# An antibody Fv against a NUMOD4 domain-containing protein

Target, a NUMOD4 domain-containing protein from Clostridium botulinum: MNEIWKEIDGFRNIYYISNLGRVLSFKKIKNGKVMQGTIDKDGYMQVGLTNKKGKKFKKKIHRLVTKVFIPNPNNLPQVNHIDGNKLNNNINNL

Starting Fv, heavy and light variable domains: VH: EVQLVQSGAEVKKPGESLKISCQAFGYTFTDYDIEWIRQMPGQGLEWIGLIRLKVSGKNYNENFKGQATLSADKSSSTAYLQWSSLKASDTAMYFCAREIDGEERNDALAYWGQGTMVTVSS VL: DVVMTQTPLSLPVTPGEPASISCTSGQSLLDSDGDTELHWYLQKPGQSPKLLIYKASNRASGVPDRFSGSGSGTDFTLKISRVEAEDVGVYFCSQTLDDPETFGQGTKLEIK

This is the structural model for those sequences.
């Protein structure tokens, strides 16, 4: 499956999310740096993002992937990991 | 060494479309963003947008959203600016530019194409 | 959009004398990493812009040391310690902190 990158809302030209659940940062490194992320208290992968003005946000990767790549016309509030592995944020698993 | 070569000058009528090319030489094309800037006669510089070739990401100046389209052909190391429905006020010199060398993020534009003059006459 | 204001707009200079160009931004250009996203360009007649100074004070490769940049926050200065004939052209400041990237109106430097 070819990896497709799209901008993360609110972070134009800084952070991108892929359909494979990777986050790429162009904040400091010209060719991008894949962010490693951390695991929250509930076992979900999260990443710390900083906008150009220095404000910090924590974002759940599964929510970033589904918001960008999966239509949710009924605005359903939760995302399900199909294989039960909360660290597997490939679009095929959400 | 690093060089950006743009397509030649064009004379257009209002309502016509435009496609300008910018061919890159002397570096790995996908390692750097390509930015587009225009300069109307006797006036300052306006940023049109950029294409981040590593991820094919595109950012546009809101004033040109819906008119400008950025694209690239990675196999020929060529970036393109397309402009739909030209107006006389779109008469300008159009430049492509590449960011300064280095691994760390630096948005300064060290390399510029020679410019493409586009004249839109009614 | 971040407004970039340059003064003066026209700058006649006697060769060998210093020149100074001011650039003021509508908001601070200090980014979250402590860098100042302010750059200076020279466009000689009939040519493309050429990068002179990046991130407020760093000279680009090949730029003579008679060019220097200073300032922080919203107020920036480009100085030429001794103007030479090849320095003729239009000088632009630009900011890359916020989208869209914006440029000052330009300062036309001429030899009188």

The site is mostly loops: target Arg12 and Asn13, the lysine-rich stretch from Phe26 to Asn31, and the region around Lys52. Trp5 and Tyr16 lie on adjacent strands. Numbering runs sequentially along each chain. Binder residues are labelled heavy or light, and all others belong to the target.

All structures and binding outcomes here are computed, not measured. Each mutant is made from and compared with the incumbent, the best design so far.

## 1. Heavy R52L

Heavy Arg52, in CDR-H2, hydrogen-bonds to the side chain and backbone of Asn13 and lies against Tyr16 and Phe26. With R52L introduced, predicted affinity falls sharply. No reliable complex emerges. Leucine probably lacks the reach and the hydrogen-bond donors this spot needs.

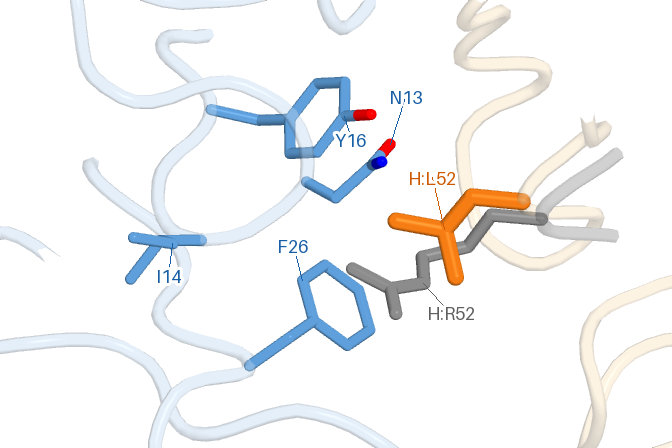
Heavy R52L near Asn13, Tyr16 and Phe26, with the old side chain gray, the new one orange and target residues blue. In every panel, a dashed line is a polar contact in that particular model; a bond that most other predictions lack is treated as absent in the text.

## 2. Heavy R105K

Heavy Arg105, in CDR-H3, touches Lys27, Lys28 and Lys30, pairs backbones with Lys28, and hydrogen-bonds to the backbone of Phe26 and Lys30. In the event of R105K, affinity will probably decrease. Lysine keeps the Lys27 and Lys28 contacts but loses the rest, suggesting that charge alone cannot replace the branched guanidinium group.

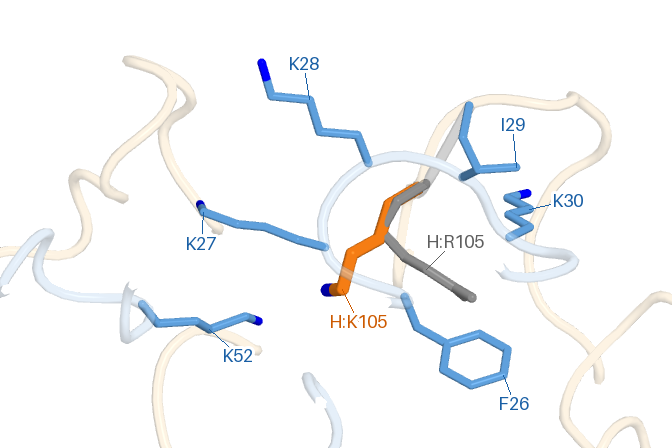
Heavy R105K with Phe26 through Lys30, and Lys52.

## 3. Heavy K54R

Heavy Lys54, in CDR-H2, rests against Phe26 and Asn31. The K54R mutant is predicted to keep about the same affinity, and the incumbent stays. Arginine still touches Phe26 and hydrogen-bonds to the Asn31 backbone, while heavy Asp31 also bonds to Asn31. These additions bring no evident benefit.

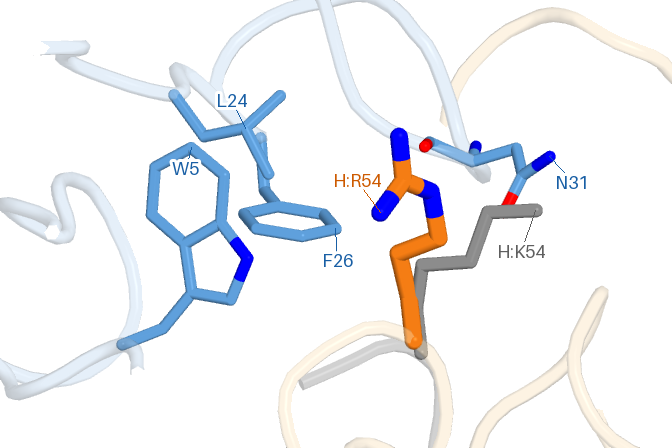
Heavy R54 in the K54R mutant, near Phe26 and Asn31.

## 4. Heavy N59H + I100W

Heavy Asn59 touches Asn13, and the backbone of heavy Ile100 hydrogen-bonds to Lys30. Benchmarked against the incumbent, this mutant ranks lower for predicted binding. Histidine bonds to Glu7 and Tyr16 and touches Arg12 and Asn13, while tryptophan finds no lasting contact. The bulky ring may disturb CDR-H3, but neither substitution is tested alone.

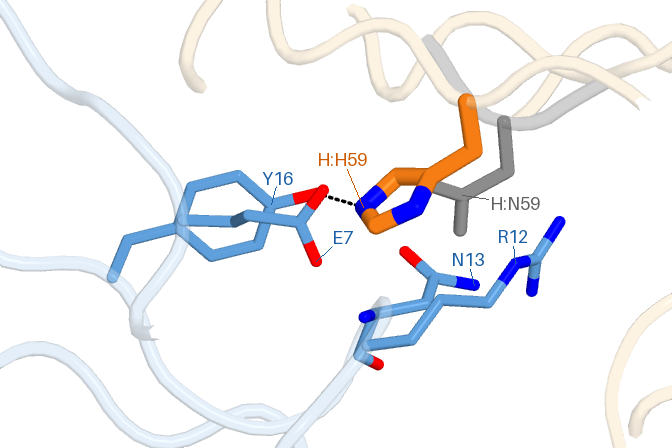
Heavy N59H with Glu7, Arg12, Asn13 and Tyr16.

## 5. Heavy T30Y + light D99N

Heavy Thr30 grazes Asn31, and light Asp99, in CDR-L3, forms a salt bridge with Arg12. The mutant's predicted affinity is roughly maintained, and neither substitution is kept. Tyrosine makes no consistent contact, and asparagine rests against Arg12 without the charge pairing. That salt bridge may be dispensable.

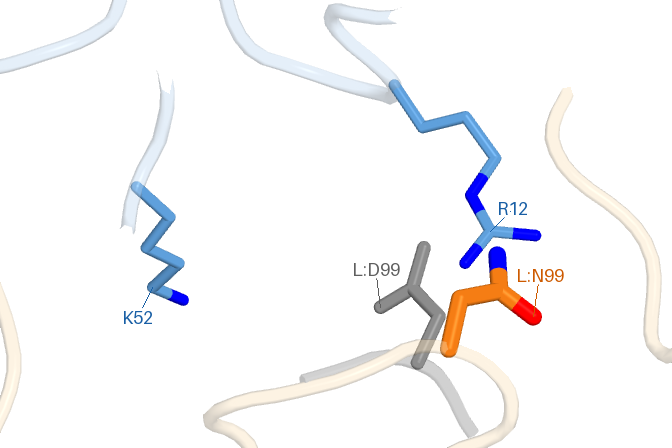
Light D99N with Arg12 and Lys52.

## 6. Heavy L50D + G102P

Heavy Leu50 lies against Asn13, and heavy Gly102 only brushes Lys30. This mutant should bind far less avidly than the incumbent. Its placement on the target is uncertain. Aspartate may put a charge in a sheltered position, or proline may restrict a loop that needs glycine's flexibility.

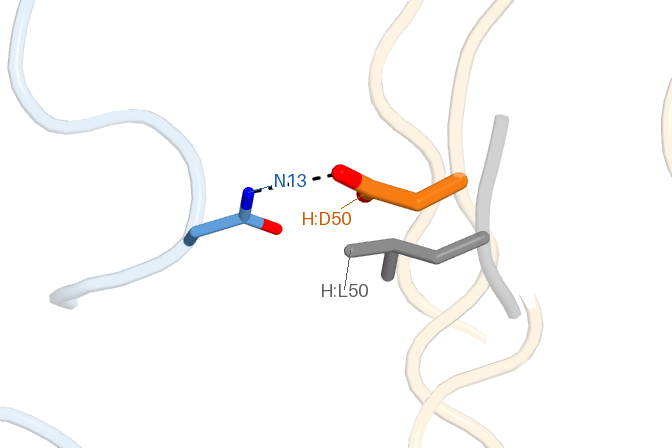
Heavy L50D with Asn13.

## 7. Heavy E104D

Heavy Glu104, in CDR-H3, makes glancing contact with Lys28 and Lys30. With E104D introduced, predicted affinity holds about steady, and the incumbent remains. Aspartate skims the same lysines and Ile29. Shortening so peripheral a side chain while keeping its charge probably changes little.

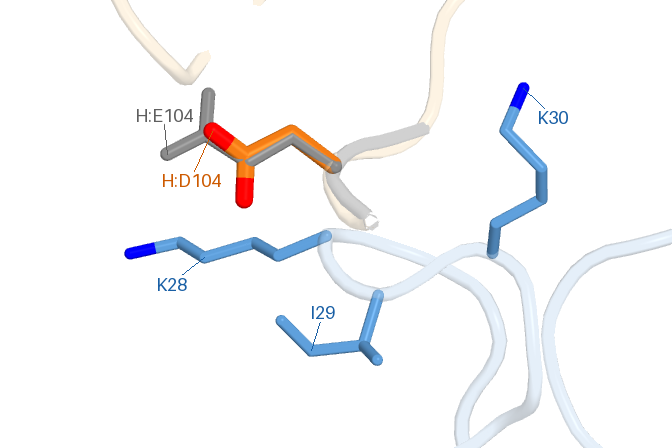
Heavy E104D with Lys28, Ile29 and Lys30.

## 8. Heavy G57F + N59E

In CDR-H2, heavy Gly57 just reaches Tyr16, and heavy Asn59 touches Asn13. With both replaced, affinity will probably decrease. The modelled pose is unreliable. Phenylalanine could crowd Tyr16, or glutamate could be repelled by nearby Glu7, and the pair does not separate these possibilities.

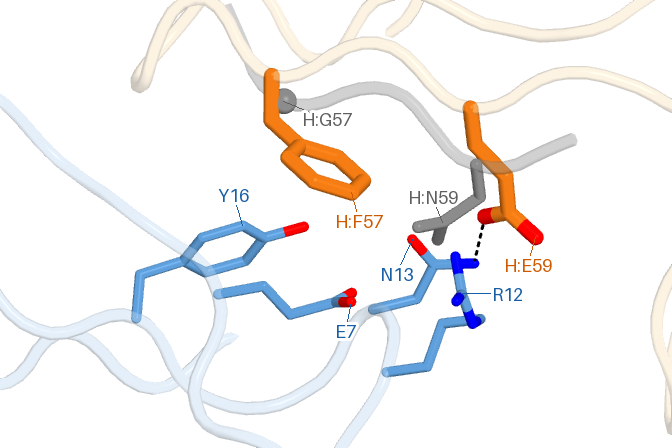
Heavy G57F + N59E with Glu7, Arg12, Asn13 and Tyr16.

## 9. Heavy D31H + K54D

Heavy Asp31, in CDR-H1, touches Asn31, while heavy Lys54 meets both Asn31 and Phe26. The mutant loses much of its predicted affinity. No dependable structure shows why. A short, charged aspartate may cover Phe26 poorly, although the histidine could also be responsible.

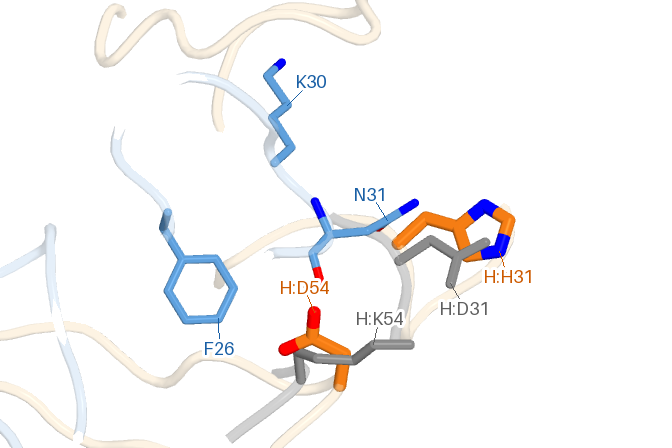
Heavy D31H + K54D with Phe26, Lys30 and Asn31.

## 10. Heavy G57S

Heavy Gly57 has no side chain and only marginal contact with Tyr16. Benchmarked against the incumbent, G57S ranks higher for predicted binding and takes its place.

Serine sits against Tyr16, and heavy Arg52 gains a hydrogen bond to that tyrosine. Light Asp99 gains one to Asn13, while heavy Leu50 loses touch with Asn13. A small side chain plausibly fills a gap and settles CDR-H2, where phenylalanine may have been too large.

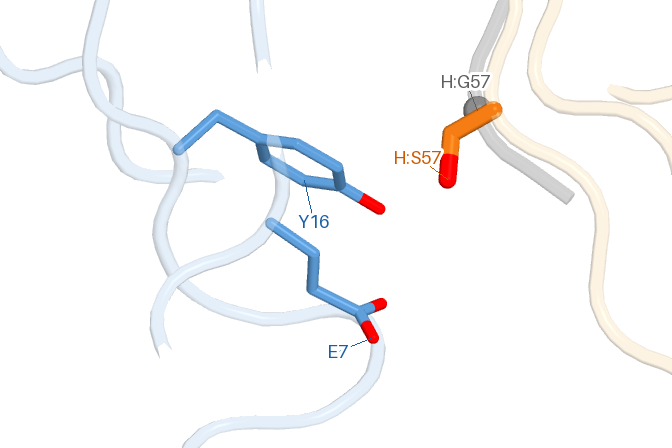
Heavy G57S with Glu7 and Tyr16.

## 11. Heavy R52L + V55S

Heavy Arg52 now bonds to Tyr16 and the Asn13 backbone and still touches Phe26. Heavy Val55 nestles against Trp5, Tyr16 and Phe26. The mutant's predicted affinity decreases steeply, and no trustworthy pose is found. Serine would cover the aromatic patch less well, but R52L was already costly alone, so valine's share is unknown.

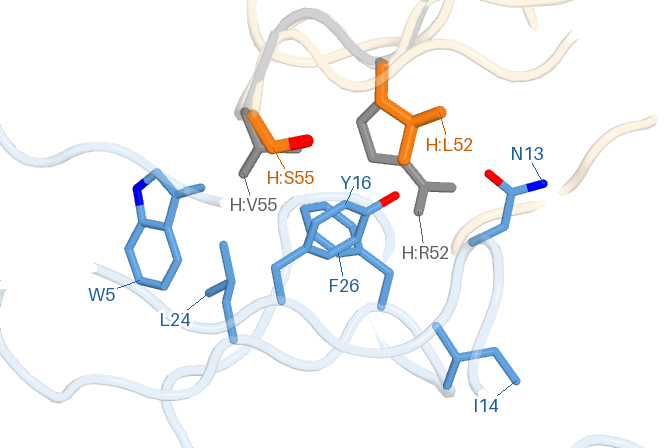
Heavy R52L + V55S laid onto the earlier design's pose, with Trp5, Asn13, Tyr16 and Phe26.

## 12. Heavy R52Y

Tyrosine replaces heavy Arg52, which links the Asn13 backbone with the rings of Tyr16 and Phe26. The mutant should bind much less avidly than the incumbent. It has no well-defined binding mode. As with leucine, the likely deficit is a long, flexible side chain that can lie on aromatic rings while donating several hydrogen bonds.

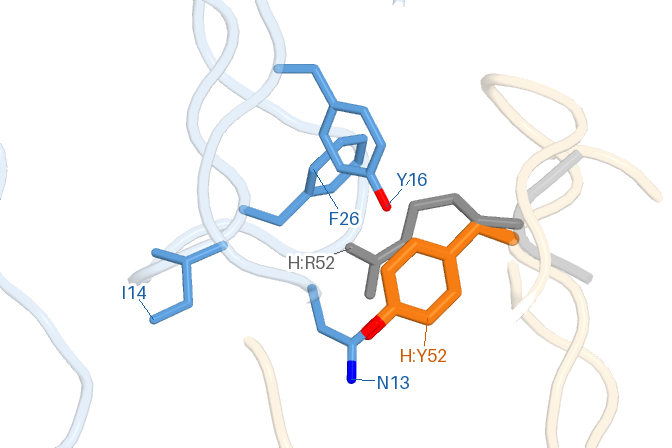
Heavy R52Y with Asn13, Ile14, Tyr16 and Phe26.

## 13. Heavy D101G

Heavy Asp101, in CDR-H3, grazes Lys30. With D101G introduced, predicted affinity stays about level, and the substitution is not kept. Glycine is just as peripheral. A backbone hydrogen bond to Lys30 passes from heavy Ile100 to heavy Asp31, and heavy Asp31 and Lys54 both leave Asn31. This edge of the interface seems to rearrange at little cost.

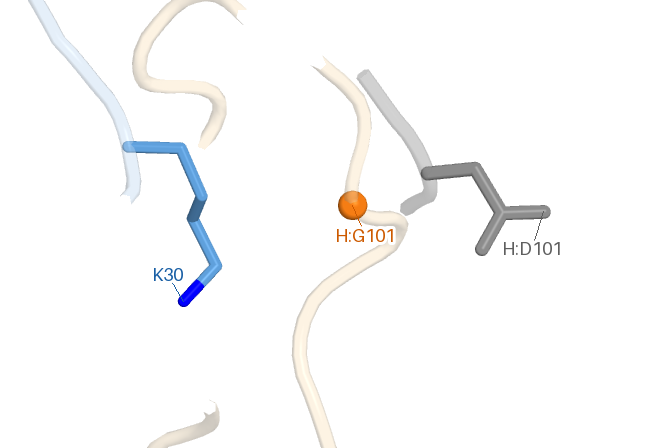
Heavy D101G with Lys30.

## 14. Heavy E103K + light L97F

Heavy Glu103 pairs backbones with Lys30, and the backbone of light Leu97, in CDR-L3, hydrogen-bonds to Lys52. With these substitutions, affinity will probably increase, and the mutant becomes the incumbent.

Heavy Lys103 keeps the backbone pairing, which needs no particular side chain. Light Phe97 lies against Lys52 and Lys53, and light Ser32 gains hydrogen bonds to the backbone of Asn51 and Lys52. Heavy Arg105 comes close to the like charge of Lys52. An aromatic ring against the lysines' hydrocarbon stems could explain the gain, but neither substitution is isolated.

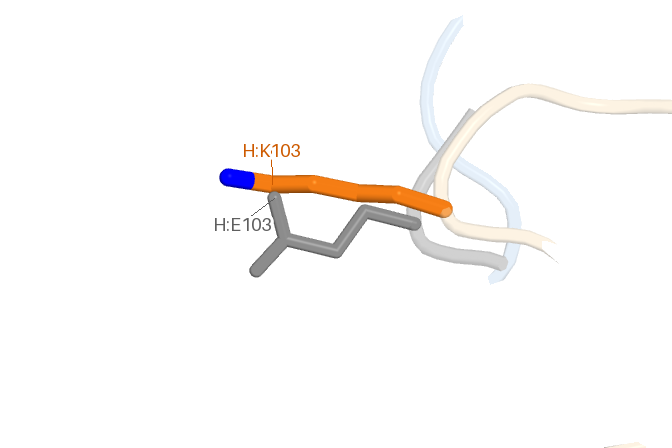
Heavy E103K, with no target residue close enough to be drawn.

## 15. Light D99L

Light Asp99 touches Arg12 and forms a salt bridge with it. The D99L mutant gains predicted affinity and is carried forward.

Leucine contacts both Arg12 and Asn13, and heavy Arg52 regains its hydrogen bond to the Asn13 side chain. Heavy Asn59 loses a contact with Arg12 and a bond to Asn13, and heavy Ile100 loses its bond to Lys30. Nonpolar coverage of this loop appears to be worth more than an exposed salt bridge. That fits the earlier asparagine mutant, which dropped the charge without adding such coverage and came out level.

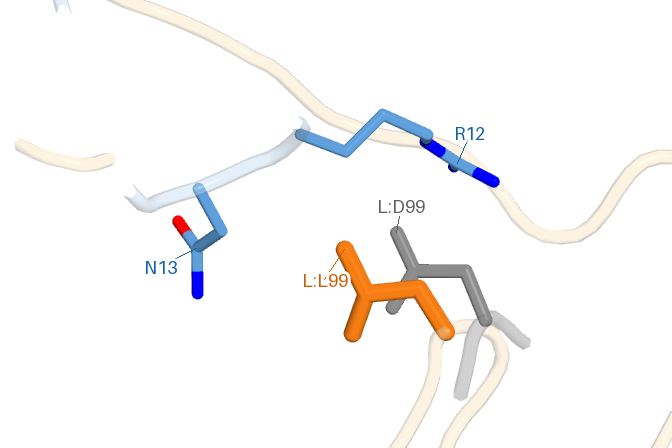
Light D99L with Arg12 and Asn13.

## 16. Heavy K54L

Heavy Lys54 still touches Phe26 and Asn31. Benchmarked against the incumbent, K54L ranks about equally for predicted binding and is set aside. Leucine keeps both contacts, though heavy Asp31 loses Asn31. Since lysine, arginine and leucine all serve, hydrocarbon against Phe26 probably matters more than positive charge.

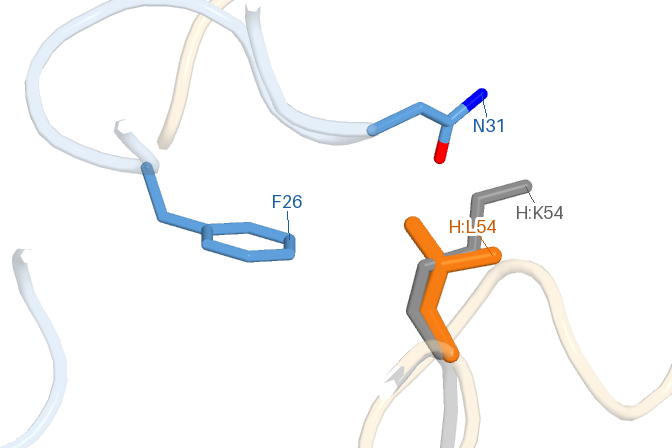
Heavy K54L with Phe26 and Asn31.

## 17. Heavy R105G + light D31N

Heavy Arg105 now bonds to the backbone of Asn13 and Phe26, lies along Lys27 and Lys28, and pairs backbones with Lys28. Light Asp31, in CDR-L1, brushes Lys52. The mutant's predicted affinity decreases greatly.

Glycine hardly reaches Lys27 and Lys28, and asparagine remains marginal. Light Thr96 loses its bond to Lys52, and light Asp33 gains a salt bridge with Lys28 but rests on Lys27 no longer. Given R105K, the missing arginine is the likelier cause.

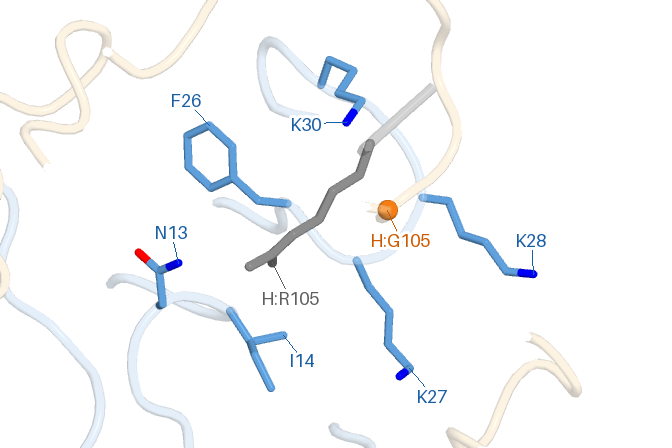
Heavy R105G with Asn13, Ile14, Phe26, Lys27, Lys28 and Lys30.

## 18. Heavy R105P + light L99V

Heavy Arg105 bridges the Asn13 and Phe26 backbones beside Lys27 and Lys28, while light Leu99 covers Arg12 and Asn13. This mutant should bind far less avidly than the incumbent.

Proline touches Lys27 through Ile29 but, lacking an amide hydrogen and a polar side chain, makes none of arginine's hydrogen bonds. Valine reaches only Arg12, and heavy Arg52 loses its bond to the Asn13 side chain. Both substitutions may contribute.

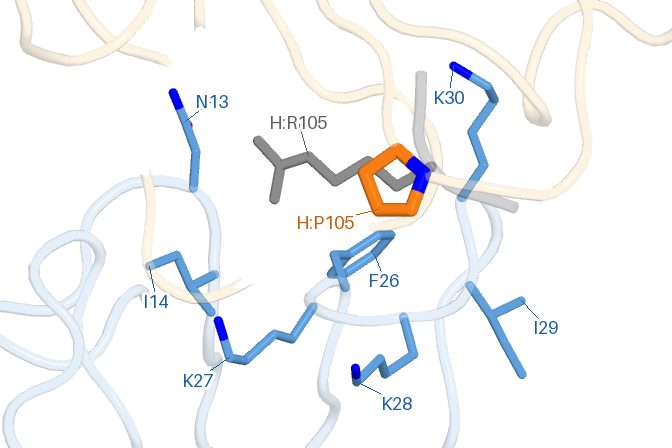
Heavy R105P with Asn13, Ile14 and Phe26 through Lys30.

## The resulting design

The best design is mutant 15, carrying heavy G57S + E103K and light L97F + D99L. Its interface is modelled with confidence, and its predicted binding is far better than that of the starting Fv.

Final sequence: VH: EVQLVQSGAEVKKPGESLKISCQAFGYTFTDYDIEWIRQMPGQGLEWIGLIRLKVSSKNYNENFKGQATLSADKSSSTAYLQWSSLKASDTAMYFCAREIDGKERNDALAYWGQGTMVTVSS VL: DVVMTQTPLSLPVTPGEPASISCTSGQSLLDSDGDTELHWYLQKPGQSPKLLIYKASNRASGVPDRFSGSGSGTDFTLKISRVEAEDVGVYFCSQTFDLPETFGQGTKLEIK

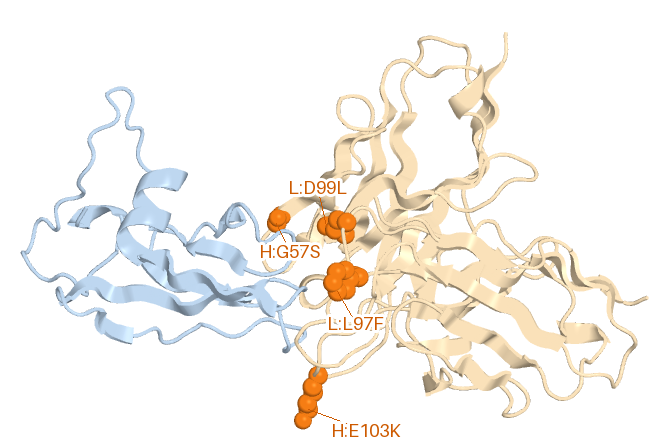
The whole final complex, target pale blue and binder pale orange, with side chains that differ from the start as orange spheres.

## What the target wants

The predictions favor arginine at heavy 52 and heavy 105, supplying hydrogen bonds around Asn13, Tyr16 and the Phe26 loop. Every mutant replacing either is predicted to bind worse, even with lysine at heavy 105.

Around these anchors, they favor a small serine at heavy 57 against Tyr16 and leucine at light 99 over Arg12 and Asn13. Light Phe97 against Lys52 and Lys53 is favored too, though only tested together with heavy Lys103. Heavy Val55 covers the aromatic patch, and light Ser32, light Asp33 and heavy Glu99 engage the lysines, but their individual worth is untested. Heavy 54 accepts lysine, arginine or leucine, and heavy 101 and 104 tolerate the changes tried.

The predictions argue against adding acids to CDR-H2 simply because the site is basic, and against bulky rings at heavy 57 or 100 or proline in CDR-H3. All of these cautions come from paired substitutions and are therefore tentative.